Engineer: Start with the two sequences. The target is a dynein light chain, a small subunit of the dynein motor complex.
Target: MSMQPVLKASDISPELKNDIFAISLKAVQEFSLEREIAGVVKKELDVKHGSTWHVIVGRSFGSYVTHEKGHFMYYYIGQLAFLVFKTA
The binder is a nanobody, numbered straight along its chain rather than by an antibody scheme.
Starting binder: QVQLQESGGGLVQPGGSLRLSCAASGDISGFDVLGWYRQSPGKQRELVATIIDEGIINHVYSVKGRFTISRENAKNAWYLQMNSLKPEDTGVYYCHAMDESGEESWGQGTQVTVSS

Folding the sequences together gives this model.
């Protein structure tokens, strides 16, 4: 039984989307704390794809954000929502 | 699958304002995603703004501070308020919705032209 990501909304290239999903799936297997999951996803994205990425992970939150074109994803893995986006 | 109809497009001078409306043929109160996209001639459609689960709002950076997405469930409608319009905002604007089952609907588009 695998946890498949569920994409809710995006402005993203297919290659970057797949990489973000892979990084996120690895993070949820290694960490249980939402802050730690967000931290590792952010750090790996900053290293691989340039800064500055922002990552929020939680079960329930509001947000109001602006993102760089082509660098926005909102998705679920299990019960956790992921908001991932880049700013200049 | 609901049917979507955009309205409010037109010709406007730079610095002007337009308010786009999307009317749905059915109840949108349970929809997961409501959005606005735009497409310039010869370019791919791009995301402008979305409301996700009524609490997650995003805008693309090029419209920051100028465009505001909102929804009105009682009227089965959502809106894009576009202020301080620029020529680069010219394009066909499409409303988009995704219901709770993941079914997507698109409007047919409304033209927005910003020219001096």
């Amino acid at each position: 039984m695998s946890m498949q990501p569920v994409l809710k909304a995006s402005d993203i290239s297919p290659e970057l989307k797949n990489d973000i999903f892979a990084i996120s799936l690895k993070a949820v297997q290694e960490f249980s704390l939402e802050r730690e999951i967000a931290g590792v996803v952010k750090k790996e994205l900053d290293v691989k794809h340039g800064s500055t990425w922002h990552v929020i992970v939680g079960r329930s939150f509001g947000s109001y954000v602006t993102h760089e074109k082509g660098h926005f994803m909102y998705y679920y893995i299990g019960q956790l929502a992921f908001l991932v986006f880049k700013t200049a | 699958q609901v049917q979507l109809q955009e309205s409010g497009g037109g010709l406007v001078q730079p610095g002007g304002s337009l308010r786009l409306s999307c009317a749905a043929s059915g109840d949108i109160s349970g929809f997961d995603v409501l959005g606005w996209y735009r497409q310039s001639p010869g370019k791919q459609r791009e995301l402008v703004a979305t409301i996700i689960d009524e609490g997650i709002i995003n805008h693309v950076y090029s419209v920051k501070g100028r465009f505001t997405i909102s929804r009105e469930n009682a009227k089965n409608a959502w809106y894009l308020q576009m202020n301080s319009l620029k020529p680069e905002d010219t394009g066909v604007y499409y409303c988009h919705a995704m219901d709770e089952s993941g079914e997507e609907s698109w409007g047919q588009g409304t033209q927005v032209t910003v020219s001096s």
Where does it sit?

Analyst: Mostly on three target strands: V6 to D11, S63 to H67, and F72 to Y76, plus the loop residues S60 to G62, E68 and K69. The binder's CDR2 does most of the work. Backbone hydrogen bonds from G55, I57, H59 and Y61 run along target residues S63 to H67, while I52 and I56 supply greasy contacts. At the edges, binder D32 pairs with target K8, and binder E46 with target K69. Structures and binding changes alike are computed: they reflect how a structure prediction model rates each variant's interface, and nothing here is measured.

Engineer: The first candidate is D32S/G55D/I56E. D32 holds a salt bridge with target K8, G55 shares a backbone hydrogen bond with S63, and I56 packs against F61, G62 and Y74. Does this strengthen the binding?

Analyst: No, binding is predicted to get weaker, so the starting design remains the running best. The model doesn't settle on a placement for the variant, so no new contacts can be read. A likely factor is charge: D32S removes K8's partner, and I56E puts an acid where a greasy side chain was. The three edits can't be separated.

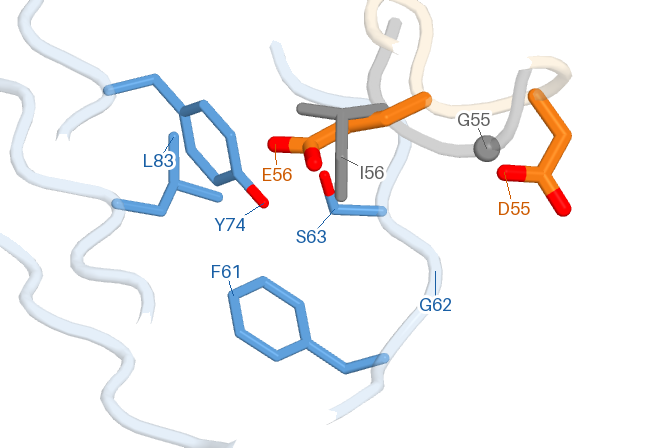
Close-up of I56E and G55D laid onto the earlier design's pose, with the old side chains gray, the new ones orange, and target residues F61, G62, S63, Y74 and L83 blue. Here and below, any dashes link polar atoms that lie close in one sampled model; the discussion ignores those that don't recur across predictions.

Engineer: Next, I52W/G55A/H59I. I52 packs on target A9, F72 and Y74. G55 has its backbone bond to S63. H59 lies on Y64 and bonds through its backbone to V65 and H67. Does the binder bind better with these?

Analyst: No, worse by prediction, and the running best is unchanged. Again the new contacts are unresolved. Tryptophan is much bulkier than isoleucine and may not fit at 52, but with three edits together that is only a possibility.

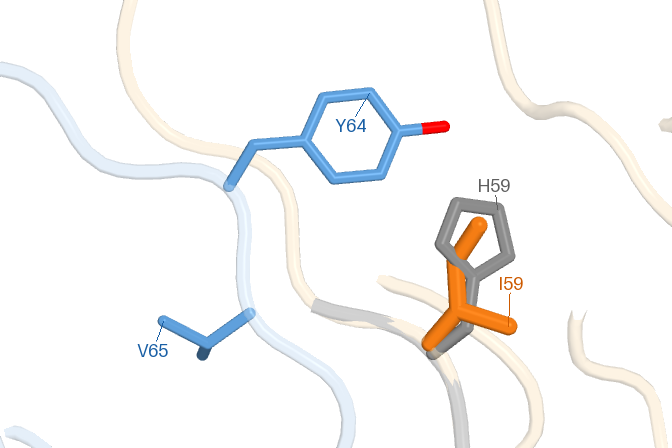
Close-up of H59I, with target residues Y64 and V65.

Engineer: Take G55S alone, then. The glycine's one listed contact is the backbone hydrogen bond with target S63. Does the edit tend to improve or spoil binding?

Analyst: It tends to spoil it, in the model's view, and G55 stays. The variant's pose is too uncertain to show what serine does, and the contacts don't explain the loss.

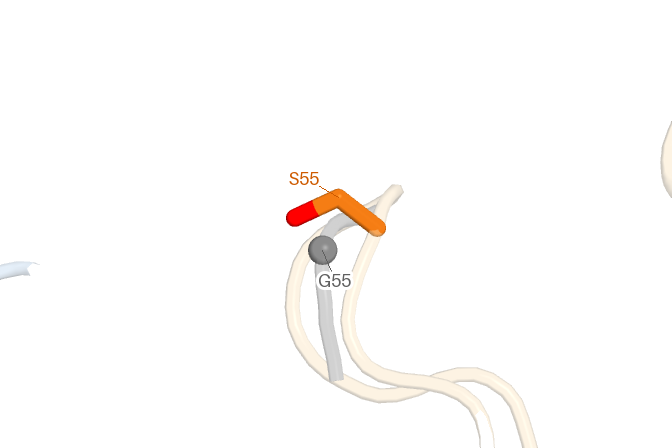
Close-up of G55S laid onto the earlier design's pose, with no target residue close enough to be drawn.

Engineer: Same glycine, same bond to S63, but a larger polar side chain. Good or bad for binding: G55N?

Analyst: Bad, as predicted, so the running best still carries glycine. No reliable contacts emerge for asparagine either. Being polar is evidently not enough at 55, though the reason stays open.

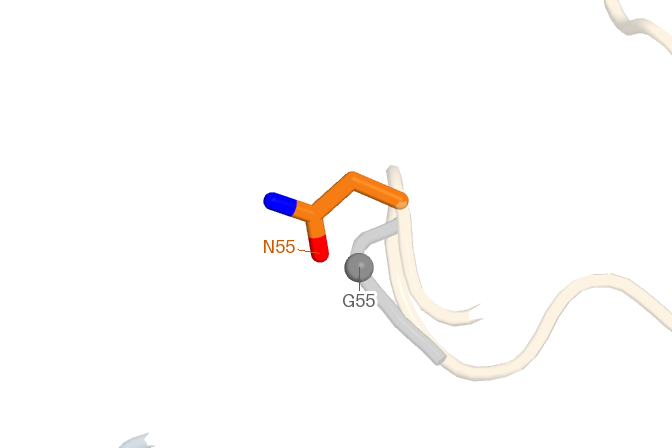
Close-up of G55N laid onto the earlier design's pose, with no target residue close enough to be drawn.

Engineer: Now D53N/G55S/I56P. D53 hydrogen-bonds to target Y76, G55 bonds to S63 through its backbone, and I56 packs on F61, G62 and Y74. Does this candidate strengthen binding?

Analyst: No, the prediction is weaker binding, and none of the three edits is kept. The interface isn't placed with confidence. G55S is already unfavorable alone, so it may account for some of the loss; the shares of D53N and I56P are unknown.

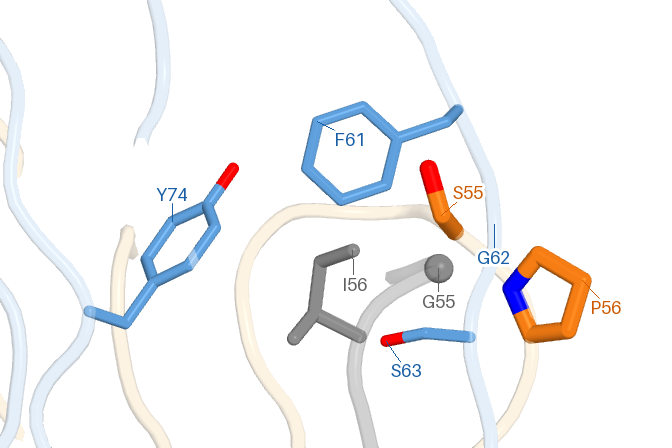
Close-up of I56P and G55S laid onto the earlier design's pose, with target residues F61, G62, S63 and Y74.

Engineer: I56F keeps position 56 greasy, beside target F61, G62 and Y74, but makes it aromatic. Does the binder bind better with it?

Analyst: No, worse, according to the model, and I56 is retained. The phenylalanine has no dependable contacts to report. Since it is still hydrophobic, its larger size is the likelier problem.

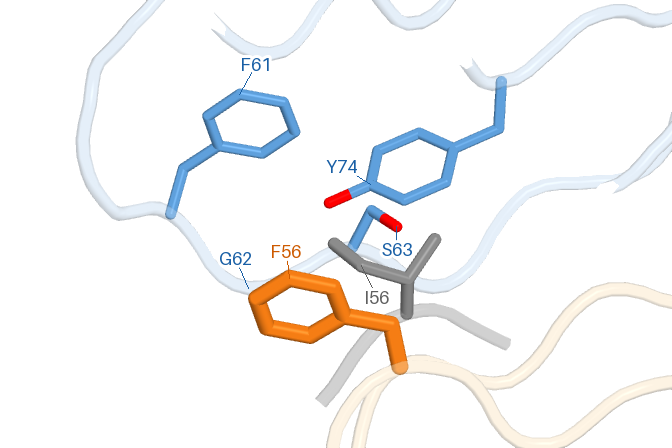
Close-up of I56F, with target residues F61, G62, S63 and Y74.

Engineer: What about I52P? The isoleucine packs on target A9, F72 and Y74. Does proline tend to improve or spoil binding there?

Analyst: It tends to spoil it, on the computed ranking, and the running best keeps I52. The new arrangement is unresolved. Proline is rigid and can't offer a backbone NH, so it may disturb CDR2 as well as trimming the greasy contact.

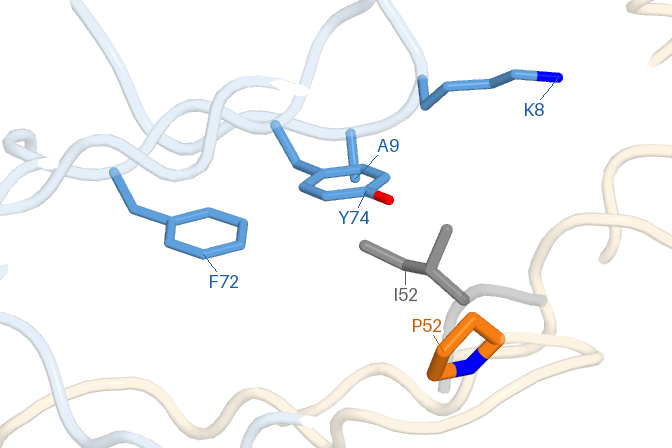
Close-up of I52P laid onto the earlier design's pose, with target residues K8, A9, F72 and Y74.

Engineer: H59Y swaps one ring for a bigger one. H59 packs on target Y64 and makes backbone bonds with V65 and H67. Good or bad for binding?

Analyst: Bad, by prediction, so H59 stays. The model can't place the tyrosine firmly. Its extra bulk may be hard to fit beside Y64, but the contacts don't prove it.

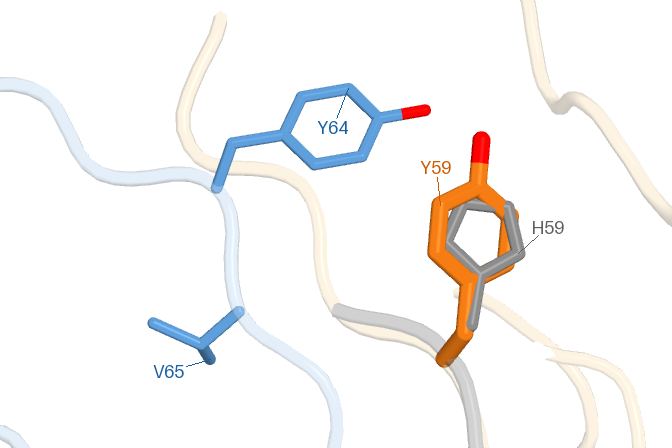
Close-up of H59Y laid onto the earlier design's pose, with target residues Y64 and V65.

Engineer: Move to CDR3: G102N. The glycine has no steady contact with the target. Does the edit strengthen binding?

Analyst: Yes, binding is predicted to be stronger, and G102N becomes the running best. N102 hydrogen-bonds to target K8, where V33 and M98 now pack too. L47 also gains F72, while I56 loses G62. The likely reason is that a polar side chain gives the charged lysine a partner that glycine couldn't.

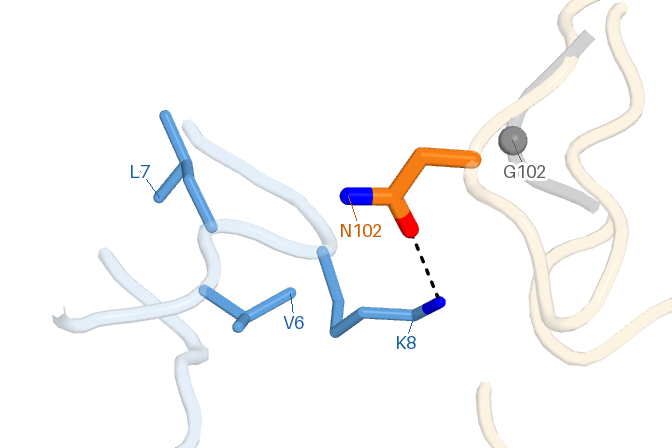
Close-up of G102N, with target residues V6, L7 and K8.

Engineer: On that background, I56D/I57V. I56 packs on target F61 and Y74; I57 packs on Y64 and has backbone bonds with S63 and V65. Does the binder bind better with the pair?

Analyst: No, far worse in the prediction, and both isoleucines stay. No trustworthy contacts remain to compare. An acid facing F61 and Y74 is a plausible culprit, since I57V is a mild change, but the two weren't tested apart.

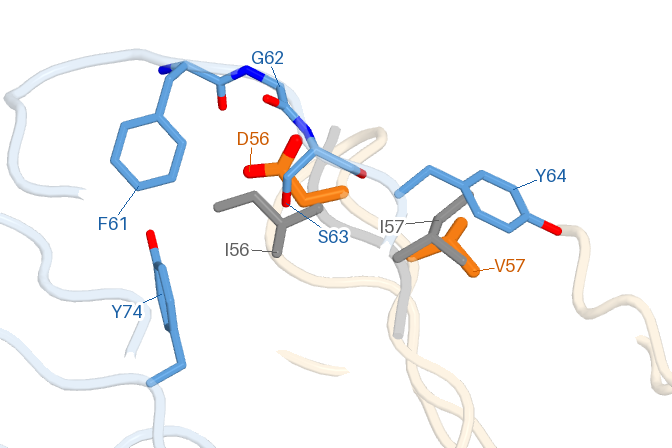
Close-up of I57V and I56D laid onto the earlier design's pose, with target residues F61, G62, S63, Y64 and Y74.

Engineer: Then L34M/G55R. L34 has no steady target contact, and G55 still has only its backbone bond to S63. Does this candidate tend to improve or spoil binding?

Analyst: It tends to improve it, the model predicts, so both edits join the running best. R55 keeps the backbone bond to S63, and its side chain adds hydrogen bonds to S60 and to the backbone of F61. I56 also regains G62. Arginine's length and polarity probably let it reach partners that shorter side chains miss. M34 touches nothing steadily, but its share isn't isolated.

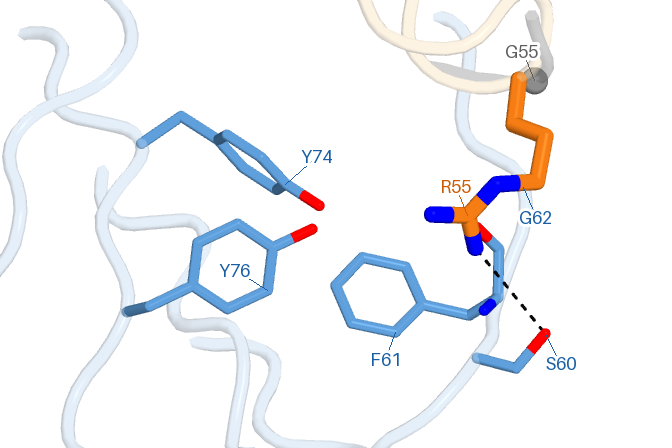
Close-up of G55R, with target residues S60, F61, G62, Y74 and Y76.

Engineer: N58F/S101D next. N58 hydrogen-bonds to target H67 and packs on F72; S101 makes no steady contact. Good or bad for binding?

Analyst: Bad, and by a large predicted margin; the running best is untouched. The pose is unclear. N58F removes the side chain that bonded to H67 and adds bulk, which may explain the drop, though S101D came along with it.

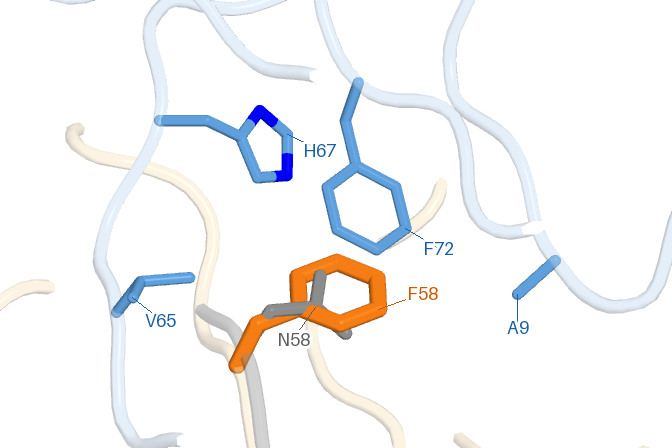
Close-up of N58F, with target residues A9, V65, H67 and F72.

Engineer: Try F31L/M98E. F31 has no steady contact, while M98 packs on target K8. Does swapping in an acid near that lysine strengthen binding?

Analyst: No, binding is predicted to stay about the same, so neither edit is carried forward. E98 makes no steady contact, and neither does L31. V33 loses K8, L47 loses F72, and H59 loses a backbone bond to H67, while I52 gains F72 and N58 gains packing on H67. Opposite charge alone apparently doesn't secure a salt bridge here.

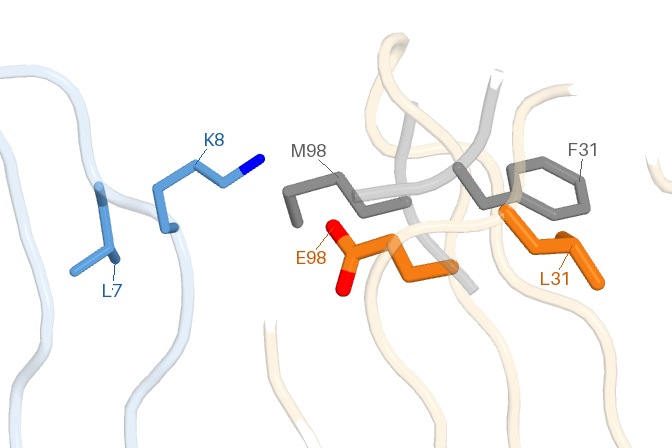
Close-up of M98E and F31L, with target residues L7 and K8.

Engineer: Back to position 56, with I56Y. The isoleucine now packs on target F61, G62 and Y74. Does the binder bind better with tyrosine?

Analyst: No, worse, as modelled, and I56 remains. Here the whole pose changes: Y56 lands on target K26, E30, F31 and V40, another part of the surface. Tyrosine is bigger and more polar than isoleucine, so it may suit the original pocket poorly.

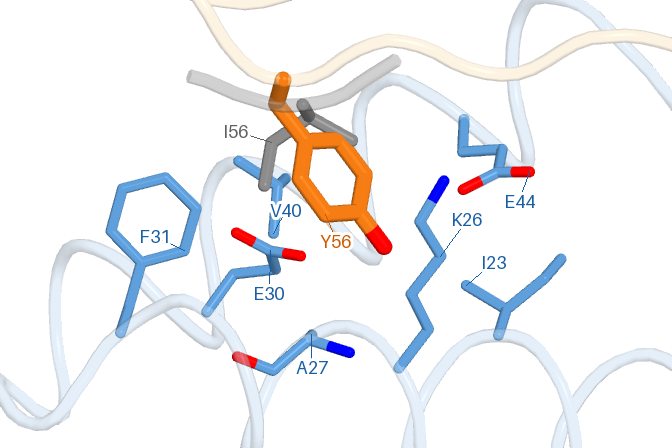
Close-up of I56Y, with the old binder laid onto the new pose and target residues I23, K26, A27, E30, F31, V40 and E44.

Engineer: D53M gives up a charged side chain that hydrogen-bonds to target Y76. Does it tend to improve or spoil binding?

Analyst: Seems to do neither, by the model's estimate, and the running best keeps D53. But the binder is placed differently, with M53 against target E36, G39 and V40. Methionine can't replace the side-chain bond to Y76, which may loosen the hold on the original site.

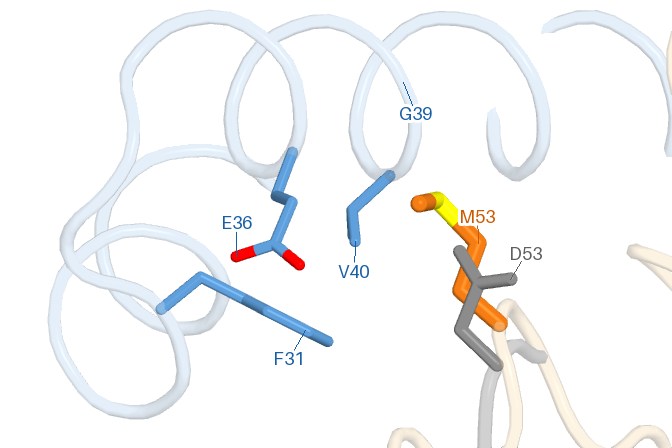
Close-up of D53M, with the old binder laid onto the new pose and target residues F31, E36, G39 and V40.

Engineer: Now F31L/D53N/S101D. D53 bonds to target Y76; F31 and S101 have no steady contacts. Good or bad for binding?

Analyst: Good, the prediction says, and all three edits enter the running best. N53 keeps the hydrogen bond to Y76, while L31 and D101 still touch nothing steadily. Asparagine's polarity explains why that bond can survive, but not why the candidate improves. The contacts leave the gain unexplained, and no single edit can claim it.

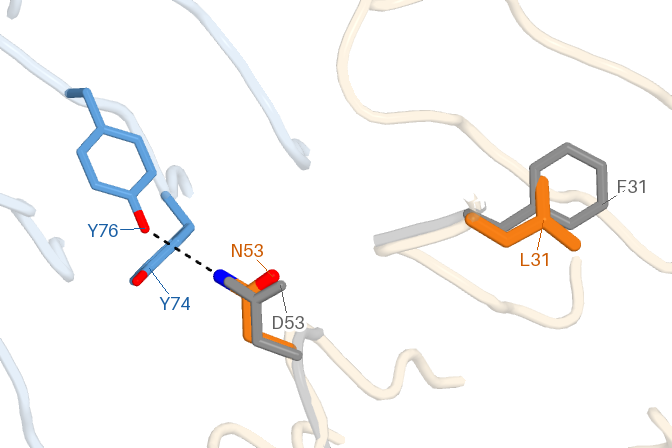
Close-up of D53N and F31L, with target residues Y74 and Y76.

Engineer: Last, N58A/D101N/E103R. N58 hydrogen-bonds to target H67 and packs on F72; D101 and E103 make no steady contact. Does this strengthen binding?

Analyst: No, it is predicted to stay about the same, so the running best stands. A58 still packs on F72 but loses the bond to H67, as alanine has no polar group to offer. T50 gains F72, while E46 loses its salt bridge with K69 and H59 a backbone bond to H67. N101 and R103 add no steady contact.

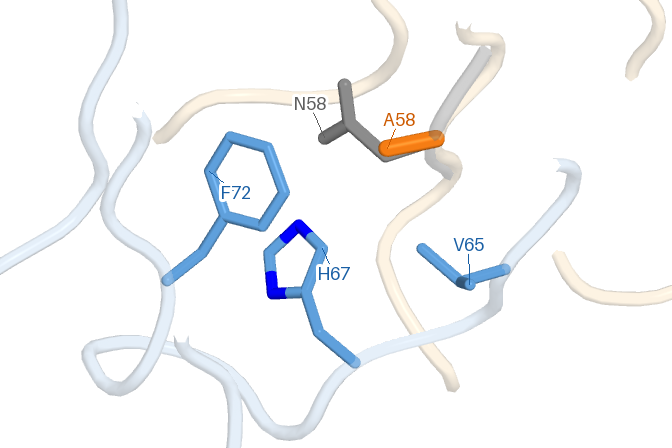
Close-up of N58A, with target residues V65, H67 and F72.

Engineer: Which design finishes best?

Analyst: The one carrying F31L, L34M, D53N, G55R, S101D and G102N. It is predicted to bind far better than the start, with moderate confidence in its interface.
Final binder: QVQLQESGGGLVQPGGSLRLSCAASGDISGLDVMGWYRQSPGKQRELVATIINERIINHVYSVKGRFTISRENAKNAWYLQMNSLKPEDTGVYYCHAMDEDNEESWGQGTQVTVSS

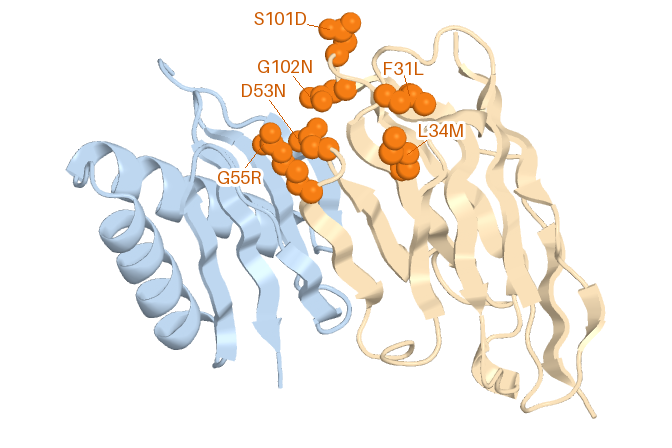
The whole final complex, with the target pale blue, the binder pale orange, and the side chains that differ from the start shown as orange spheres.

Engineer: So what does this target want from a binder?

Analyst: The predictions favor a CDR2 whose backbone runs along target S63 to H67, with compact greasy side chains at 52 and 56. Keep isoleucine at 56: phenylalanine and tyrosine each do worse alone, and the acids do worse in company. At 52, proline hurts alone, and tryptophan appears only in a losing group. H59 is better left than turned into tyrosine.

Position 55 favors a long, polar arginine reaching S60 and F61, though it arrived with L34M; serine and asparagine fail alone. Position 53 wants a side chain that can bond to Y76, and aspartate or asparagine can. At 58, asparagine bonds to H67; alanine is tolerated in company, while phenylalanine belongs to a far worse pair.

Around target K8, polar or acidic partners such as N102 and D32 suit the lysine, and N102 has the clearest support because it was tested alone. An acid at 98 finds no such contact. E46 can serve K69 in the same way. Above all, avoid bulk or charge at 56, and don't assume that a polar side chain helps unless it reaches a partner.